Biochemist: Which surface of the target does this binder cover?

Structural biologist: The target is a Nudix hydrolase domain-containing protein from Candidatus Lloydbacteria. The 66-residue minibinder lies along one of its strands, the neighbouring loops and part of a helix. All the structures and outcomes here are computed, not measured.

Biochemist: These are the starting sequences.

Target: MNYSGVGVIVKNKEGKFLLHLRGGNTKRFTDQWCLIGGSPEEGEDPLVCAVREVREESNLTLENPSLLHAFNWDDKSIALIKGEVDTEKEKMILGEGAELRFFTVDEALKMLDSLEYTNPYLDQFKSHARGGSKR

Binder: NFLRPGEGVEFRVRAGDEEVVATAYRASLFSRPLVVVRVKGVRKPSEPMQRAIVRRVDEMEREARQ

Structure prediction before any mutation:
Amino acid sequence: MNYSGVGVIVKNKEGKFLLHLRGGNTKRFTDQWCLIGGSPEEGEDPLVCAVREVREESNLTLENPSLLHAFNWDDKSIALIKGEVDTEKEKMILGEGAELRFFTVDEALKMLDSLEYTNPYLDQFKSHARGGSKR
Amino acid sequence: NFLRPGEGVEFRVRAGDEEVVATAYRASLFSRPLVVVRVKGVRKPSEPMQRAIVRRVDEMEREARQ
Repeated sequence: MNYSGVGVIVKNKEGKFLLHLRGGNTKRFTDQWCLIGGSPEEGEDPLVCAVREVREESNLTLENPSLLHAFNWDDKSIALIKGEVDTEKEKMILGEGAELRFFTVDEALKMLDSLEYTNPYLDQFKSHARGGSKR
Repeated sequence: NFLRPGEGVEFRVRAGDEEVVATAYRASLFSRPLVVVRVKGVRKPSEPMQRAIVRRVDEMEREARQ
């Protein structure tokens, strides 16, 4: 499958989820938290892309990556990948201007569903984060 | 006193021909601490630089416990 984008649900051993603050040119984007993500390189498998993006943004190793959901958004095909990290074994490293934080399920749901912007993967994130089999 | 909550330790680190200034700090006082390192001037540090940073922070942590 060819995807134009990847979003990554990253969970730590405490059951918290890693979000990053979307950078922007204006104040409107400084409070929009979202999943780590990016575009696959040419020929790159979406699971490999997820591991690379998490490593590049945070120094963390995404373990057990798997495809949770695939959808179209704004005429782009998006793969939603899930996996885990171990922050007891790895330190988080942030480049210039980056903001990353771990949130509880309830916190993450609030951050992903702002009044100005609702992330398109919110329902899939919620279903996965609260136990997966309830739809 | 190394990595007190709310306080950072600034340091330089080199990996190959790259040198960066970075600040290490703890993200929380009352729960399992997460050590966070912010790098100045580089948006996406290379993997060799990431490893050099980790090594330097580990050294500083050990030195502070003496």

What happens to affinity when Val39Ile/Asp58Ile is introduced into the binder?

Structural biologist: Val39, in the binder's third strand, makes backbone hydrogen bonds with target Leu94 and Glu96, and helical Asp58 forms a salt bridge with target Lys91. Predicted affinity falls sharply, and no reliable pose emerges. Isoleucine cannot form that salt bridge and might crowd the strand, but either substitution could be responsible.

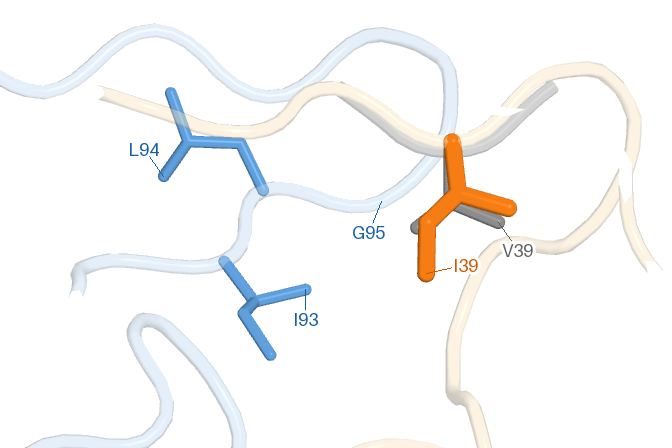
Val39Ile near target Ile93, Leu94 and Gly95, with the old side chain gray, the new one orange and target residues blue. Only one of the repeated predictions is pictured each time, with dashes for its possible hydrogen bonds; only those that persist from model to model count as bonds in the text.

Biochemist: Is the Val36Thr/Arg38Ile candidate predicted to bind more strongly?

Structural biologist: On the same strand, Val36 packs against target Met92 and Leu94. Arg38 touches target Leu94, hydrogen-bonds to the backbone of Ala98 and pairs with Glu99. The candidate is predicted to bind far more weakly. Both new residues keep only target Leu94, which binder Pro45 now also touches. Losing both hydrophobic packing and polar anchoring probably explains it.

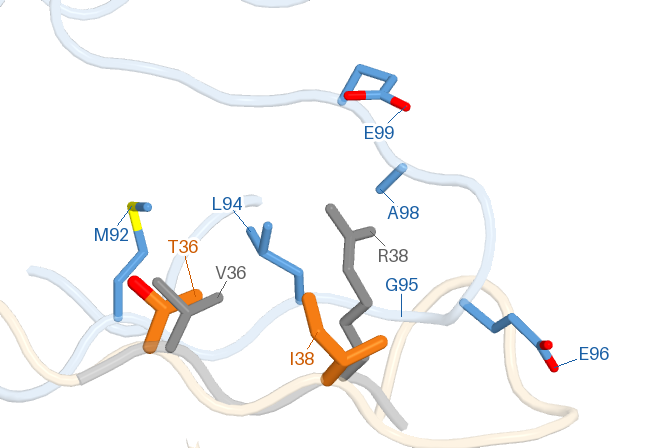
Val36Thr/Arg38Ile with target Met92, Leu94, Ala98 and Glu99.

Biochemist: I'm tempted to drop Arg38Asn/Pro45Leu from the panel. Would I miss a better binder?

Structural biologist: Arg38 reaches target Leu94, Ala98 and Glu99, while Pro45, in a binder loop, rests on target Gly95. Drop it; modelled binding declines steeply, leaving no dependable pose. Asparagine is short and uncharged, and leucine may loosen the loop, so both are suspects.

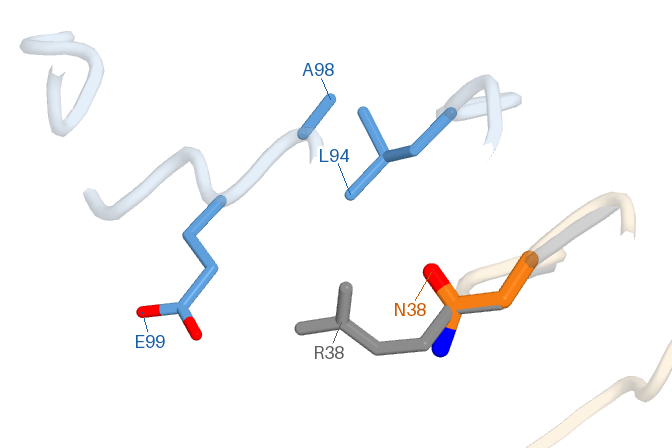
Arg38Asn with target Leu94, Ala98 and Glu99.

Biochemist: Is the binder improved by Val35Asp/Val37Tyr?

Structural biologist: Both strand valines pair with the backbone of target Met92. Val35 also packs against target Lys91, and Val37 bonds to target Leu94. It appears not; predicted binding is much worse, and the complex cannot be placed with confidence. Valine favors strands, so aspartate may disturb the pairing, or tyrosine may be too bulky.

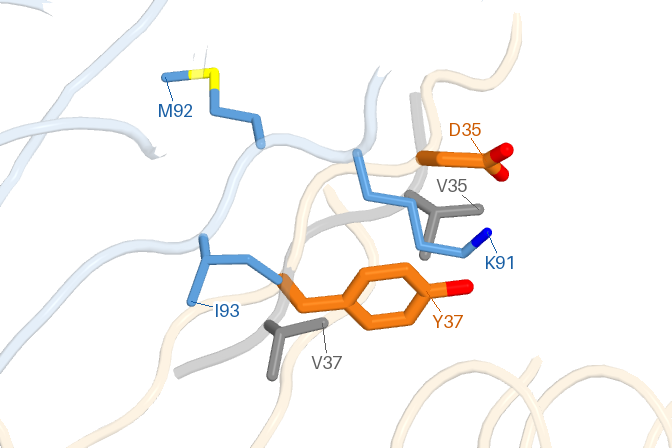
Val35Asp/Val37Tyr with target Lys91, Met92 and Ile93.

Biochemist: Does Arg32Lys/Arg43Tyr weaken or strengthen the grip?

Structural biologist: Both are in binder loops. Arg32 lies against target Glu14 and forms a salt bridge with Glu88, while Arg43 only grazes target Gly95 and Glu96. The predicted grip weakens. Lys32 touches target Glu88 without the salt bridge, although binder Ser31 gains a hydrogen bond to target Glu14. Tyr43 stays peripheral, making the lost bridge the likelier cause.

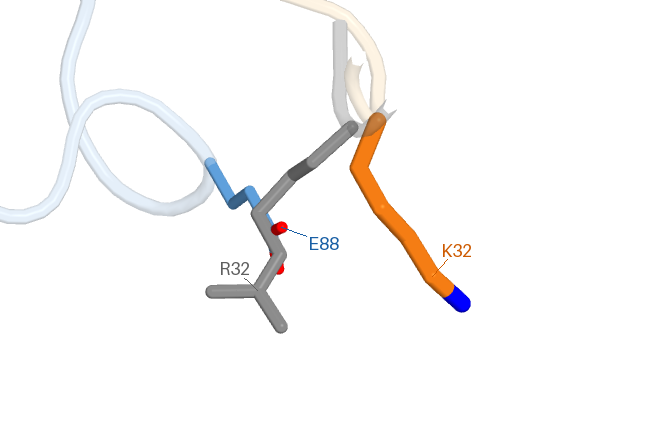
Arg32Lys beside target Glu88, with the old binder laid onto the new pose.

Biochemist: How does Pro33Gly/Glu63Arg alter recognition of the target?

Structural biologist: Neither Pro33, in a loop, nor Glu63, in the helix, has a lasting target contact. Predicted recognition improves, making this the best design so far, and both substitutions carry forward. Gly33 just brushes target Thr87 and Arg63 makes no steady contact, so the contacts don't explain the gain. Glycine may let the loop settle more comfortably.

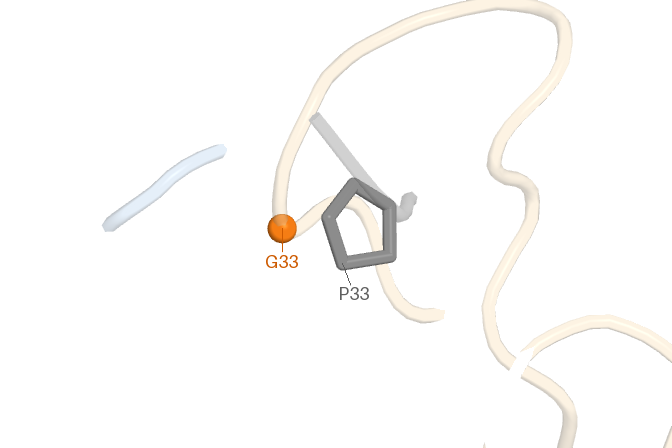
Pro33Gly, with no target residue close enough to be drawn.

Biochemist: What happens to affinity with Gly41Ala/Val57Lys?

Structural biologist: The backbone of loop residue Gly41 hydrogen-bonds to target Glu96, and helical Val57 packs against target Lys91. Computed affinity drops heavily, with no trustworthy pose. Alanine may strain a turn suited to glycine, and the new lysine may repel target Lys91.

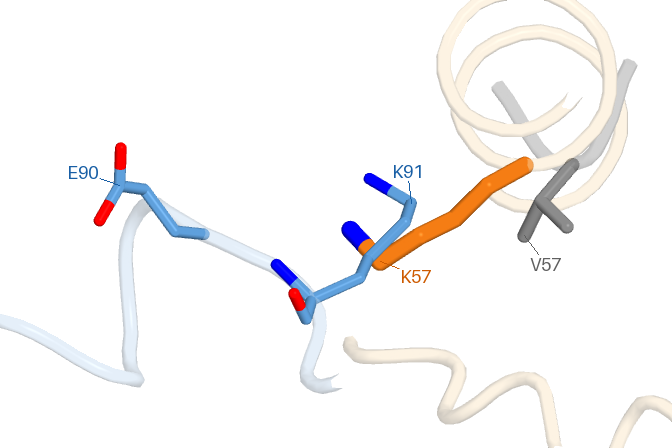
Val57Lys near target Glu90 and Lys91, with the variant laid onto the earlier design's pose.

Biochemist: Is Gly33Gln/Lys44Met predicted to bind more strongly?

Structural biologist: Gly33 skims target Thr87, and Lys44, in the loop after the third strand, forms a salt bridge with target Glu57. No, predicted binding is weaker. Gln33 grazes target Glu88 and Lys91, Met44 rests on target Glu56, and binder Leu34 loses its contact with target Met92. That acidic patch presumably prefers a positive partner, though a shifted loop may contribute.

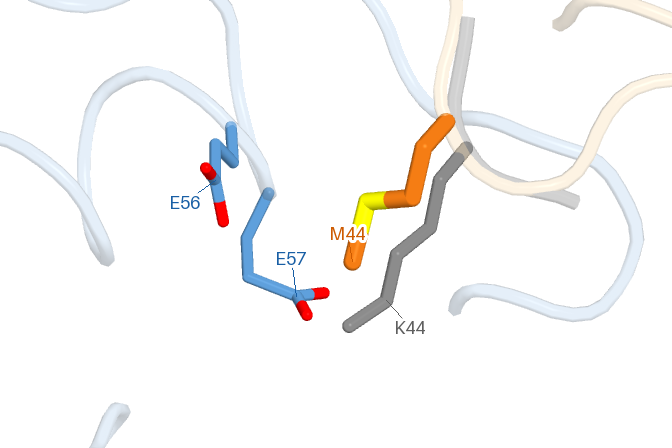
Lys44Met with target Glu56 and Glu57.

Biochemist: Would dropping Gln50Arg/Val54Thr mean missing a better binder?

Structural biologist: In the binder's helix, Gln50 hydrogen-bonds to the backbone of target Arg55 and packs against Asn59 and Ile93, while Val54 touches target Lys91. Yes, keep it; it is predicted to bind better, and both substitutions join the best design so far. Arg50 retains the packing but sits near the like charge of target Arg55. Thr54 lightly touches target Asn59 and Ile93, and binder Arg38 leaves target Leu94. These contacts offer no clear explanation.

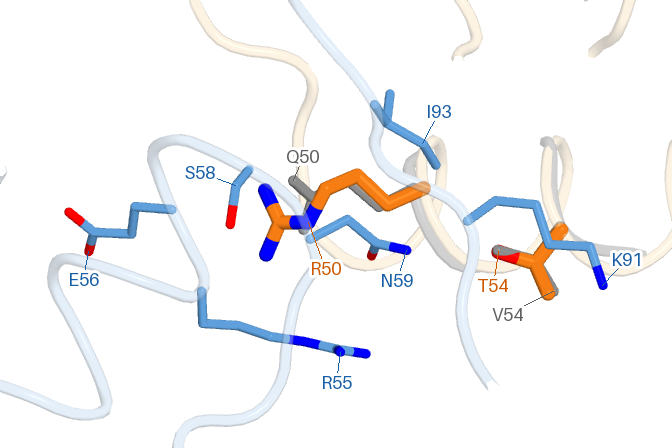
Gln50Arg/Val54Thr with target Arg55, Asn59, Lys91 and Ile93.

Biochemist: Is the binder improved by Leu34Arg/Val37Tyr?

Structural biologist: Leu34, just before the third strand, nestles against target Thr87, Met92 and Phe102. Val37 pairs with target Met92 and Leu94 and touches Ile93. Modelled binding worsens greatly, and no convincing pose remains. A charge probably suits that largely hydrophobic patch poorly, but Val37Tyr, seen in an earlier losing pair, could also be responsible.

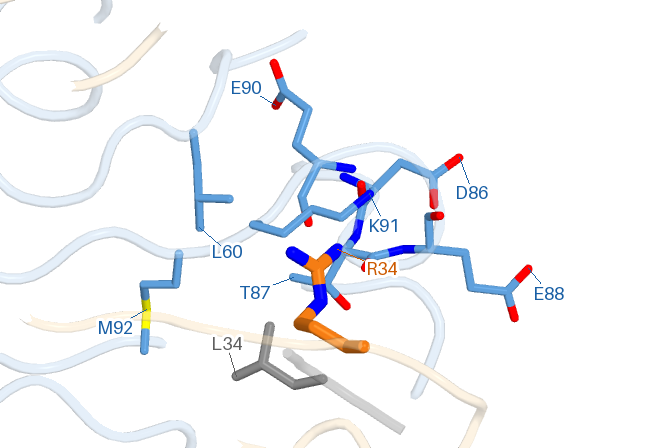
Leu34Arg near target Thr87, Lys91 and Met92, with the variant laid onto the earlier design's pose.

Biochemist: Does Arg26Glu/Phe30Leu weaken or strengthen the grip?

Structural biologist: Neither Arg26, in the binder's second strand, nor Phe30, in the following loop, steadily touches the target. The predicted grip strengthens, and both substitutions pass into the best design so far. Glu26 still has no steady contact, but the backbones of binder Leu29 and Leu30 now hydrogen-bond to target Lys16, and binder Ser31 bonds to target Asn12 and Thr87. The loop seems to fit more closely, through either substitution or both.

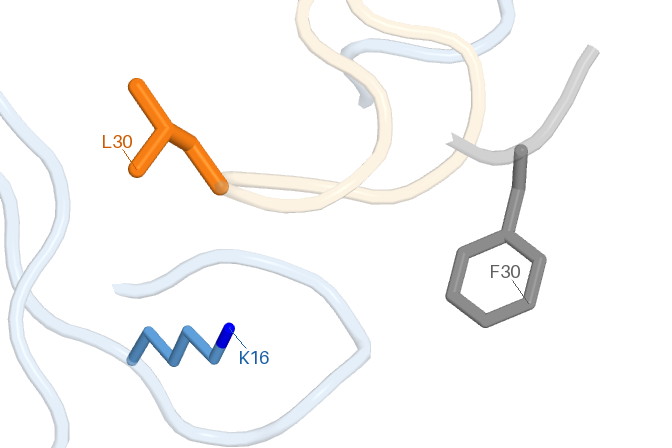
Phe30Leu beside target Lys16, with the old binder laid onto the new pose.

Biochemist: How does Leu34Gly/Val37Arg alter recognition?

Structural biologist: Leu34 covers target Thr87, Met92 and Phe102, and Val37 pairs with the backbone of target Met92 and Leu94. Predicted recognition is far poorer, with no credible pose. Glycine would leave the hydrophobic patch bare, and a long, charged arginine may unsettle the paired strands.

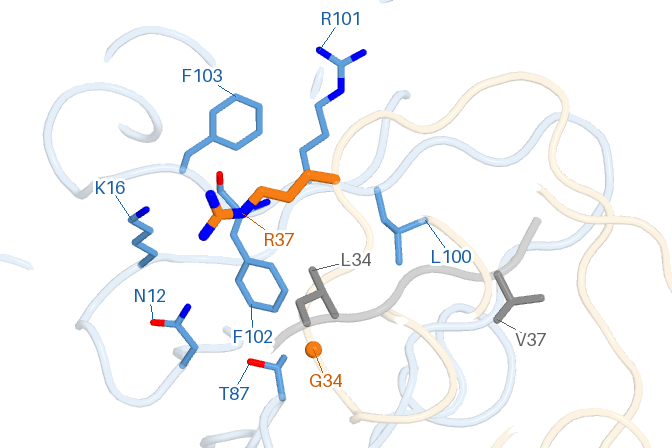
Leu34Gly/Val37Arg near target Thr87, Leu100 and Phe102, with the variant laid onto the earlier design's pose.

Biochemist: What happens to affinity with Arg32Pro/Val36Arg?

Structural biologist: Arg32 now makes backbone hydrogen bonds to target Glu14 and Thr87 besides its salt bridge with Glu88, and Val36 sits on target Met92 and Leu94. Expected affinity falls a long way. Pro32 loses steady contact, and binder residues 29 to 31 lose their bonds to target Lys16 and Asn12. Arg36 keeps target Met92 and bonds to the backbone of Leu100, but gives up Leu94. Proline has neither a charge nor a backbone NH, which may help dislodge the loop.

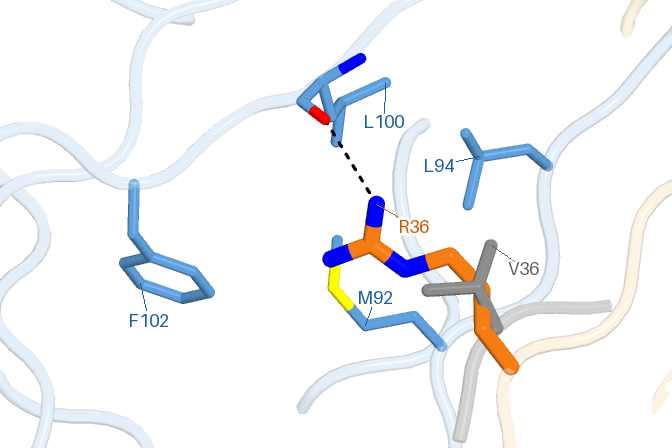
Val36Arg with target Met92, Leu94, Leu100 and Phe102.

Biochemist: Is Arg43Lys/Arg50His predicted to bind more strongly?

Structural biologist: Arg43 brushes target Gly95 and Glu96. Arg50, near target Arg55, packs against Asn59 and Ile93 and hydrogen-bonds to Asn59. No, predicted binding is comparable, so neither substitution is kept. Lys43 stays marginal, and His50 keeps the packing while shedding both the hydrogen bond and the like-charge contact. Those two effects may cancel.

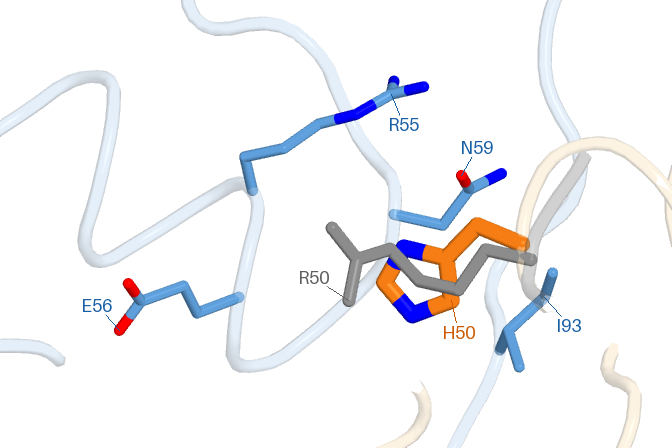
Arg50His with target Arg55, Asn59 and Ile93.

Biochemist: Would I miss a better binder by dropping Gly33Pro/Arg50Gln?

Structural biologist: That restores two starting residues. Gly33 grazes target Thr87 and Glu88, and Arg50 lies against target Asn59 and Ile93. Drop it; computed binding declines severely. Gln50 keeps the packing and regains the backbone of target Arg55, but Pro33 has no steady contact, and binder Leu30 and Ser31 lose their bonds to target Lys16, Asn12 and Thr87. That suggests proline hinders the loop's fit, though its effect isn't isolated.

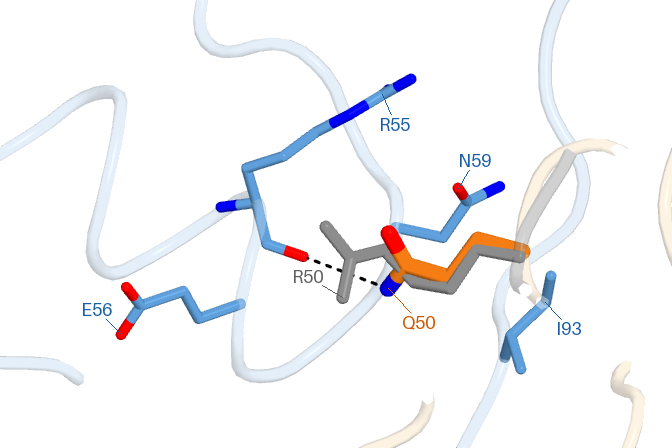
Arg50Gln with target Arg55, Asn59 and Ile93.

Biochemist: Is the binder improved by Arg50Glu/Asp58Tyr?

Structural biologist: Arg50 hydrogen-bonds to target Asn59 and touches Ile93, while Asp58 pairs with target Lys91. It appears not; predicted binding is much weaker. Glu50 keeps only the packing. Tyr58 lies against target Lys91 and bonds to the backbone of Lys89, but its position's salt bridge is gone, as is the one from binder Arg32 to target Glu88. Those lost charge pairs plausibly account for it.

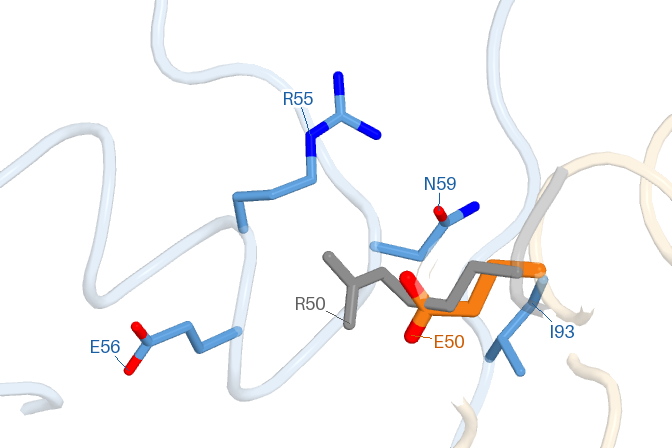
Arg50Glu with target Arg55, Asn59 and Ile93.

Biochemist: Which design comes out best overall?

Structural biologist: The one carrying Arg26Glu/Phe30Leu/Pro33Gly/Gln50Arg/Val54Thr/Glu63Arg. It is predicted to bind far better than the start, with a confidently modelled interface.

Final binder: NFLRPGEGVEFRVRAGDEEVVATAYEASLLSRGLVVVRVKGVRKPSEPMRRAITRRVDEMERRARQ

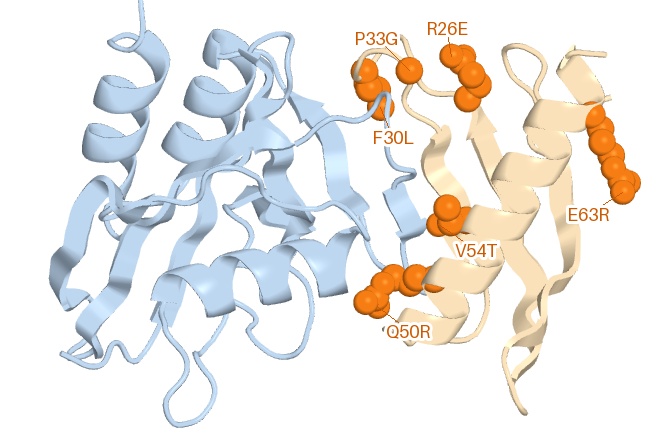
The whole final complex, with the target pale blue, the binder pale orange and side chains that differ from the start as orange spheres.

Biochemist: So what does this target want from a binder?

Structural biologist: The predictions favor a binder strand pairing with the backbone of target Met92, Leu94 and Glu96, with valines at binder positions 35, 36, 37 and 39, followed by Gly41. Binder Leu34 and Val36 supply hydrophobic cover for target Met92, Leu94 and Phe102.

Around that core, they favor complementary charges: binder Arg32, Arg38 and Lys44 meet target Glu88, Glu99 and Glu57. Binder Asp58 and Glu61 meet target Lys91, and binder Glu47 meets target Arg55. They also favor a pliable binder loop, with Gly33, that hydrogen-bonds to target Asn12, Lys16 and Thr87, and arginine or perhaps histidine at binder position 50 against target Asn59 and Ile93.

Because substitutions come in pairs, individual effects remain inferences. Still, the predictions argue against proline at binder positions 32 and 33, against replacing the hydrophobic residues from 34 to 37 with charged or bulky ones, and against giving up the salt bridges.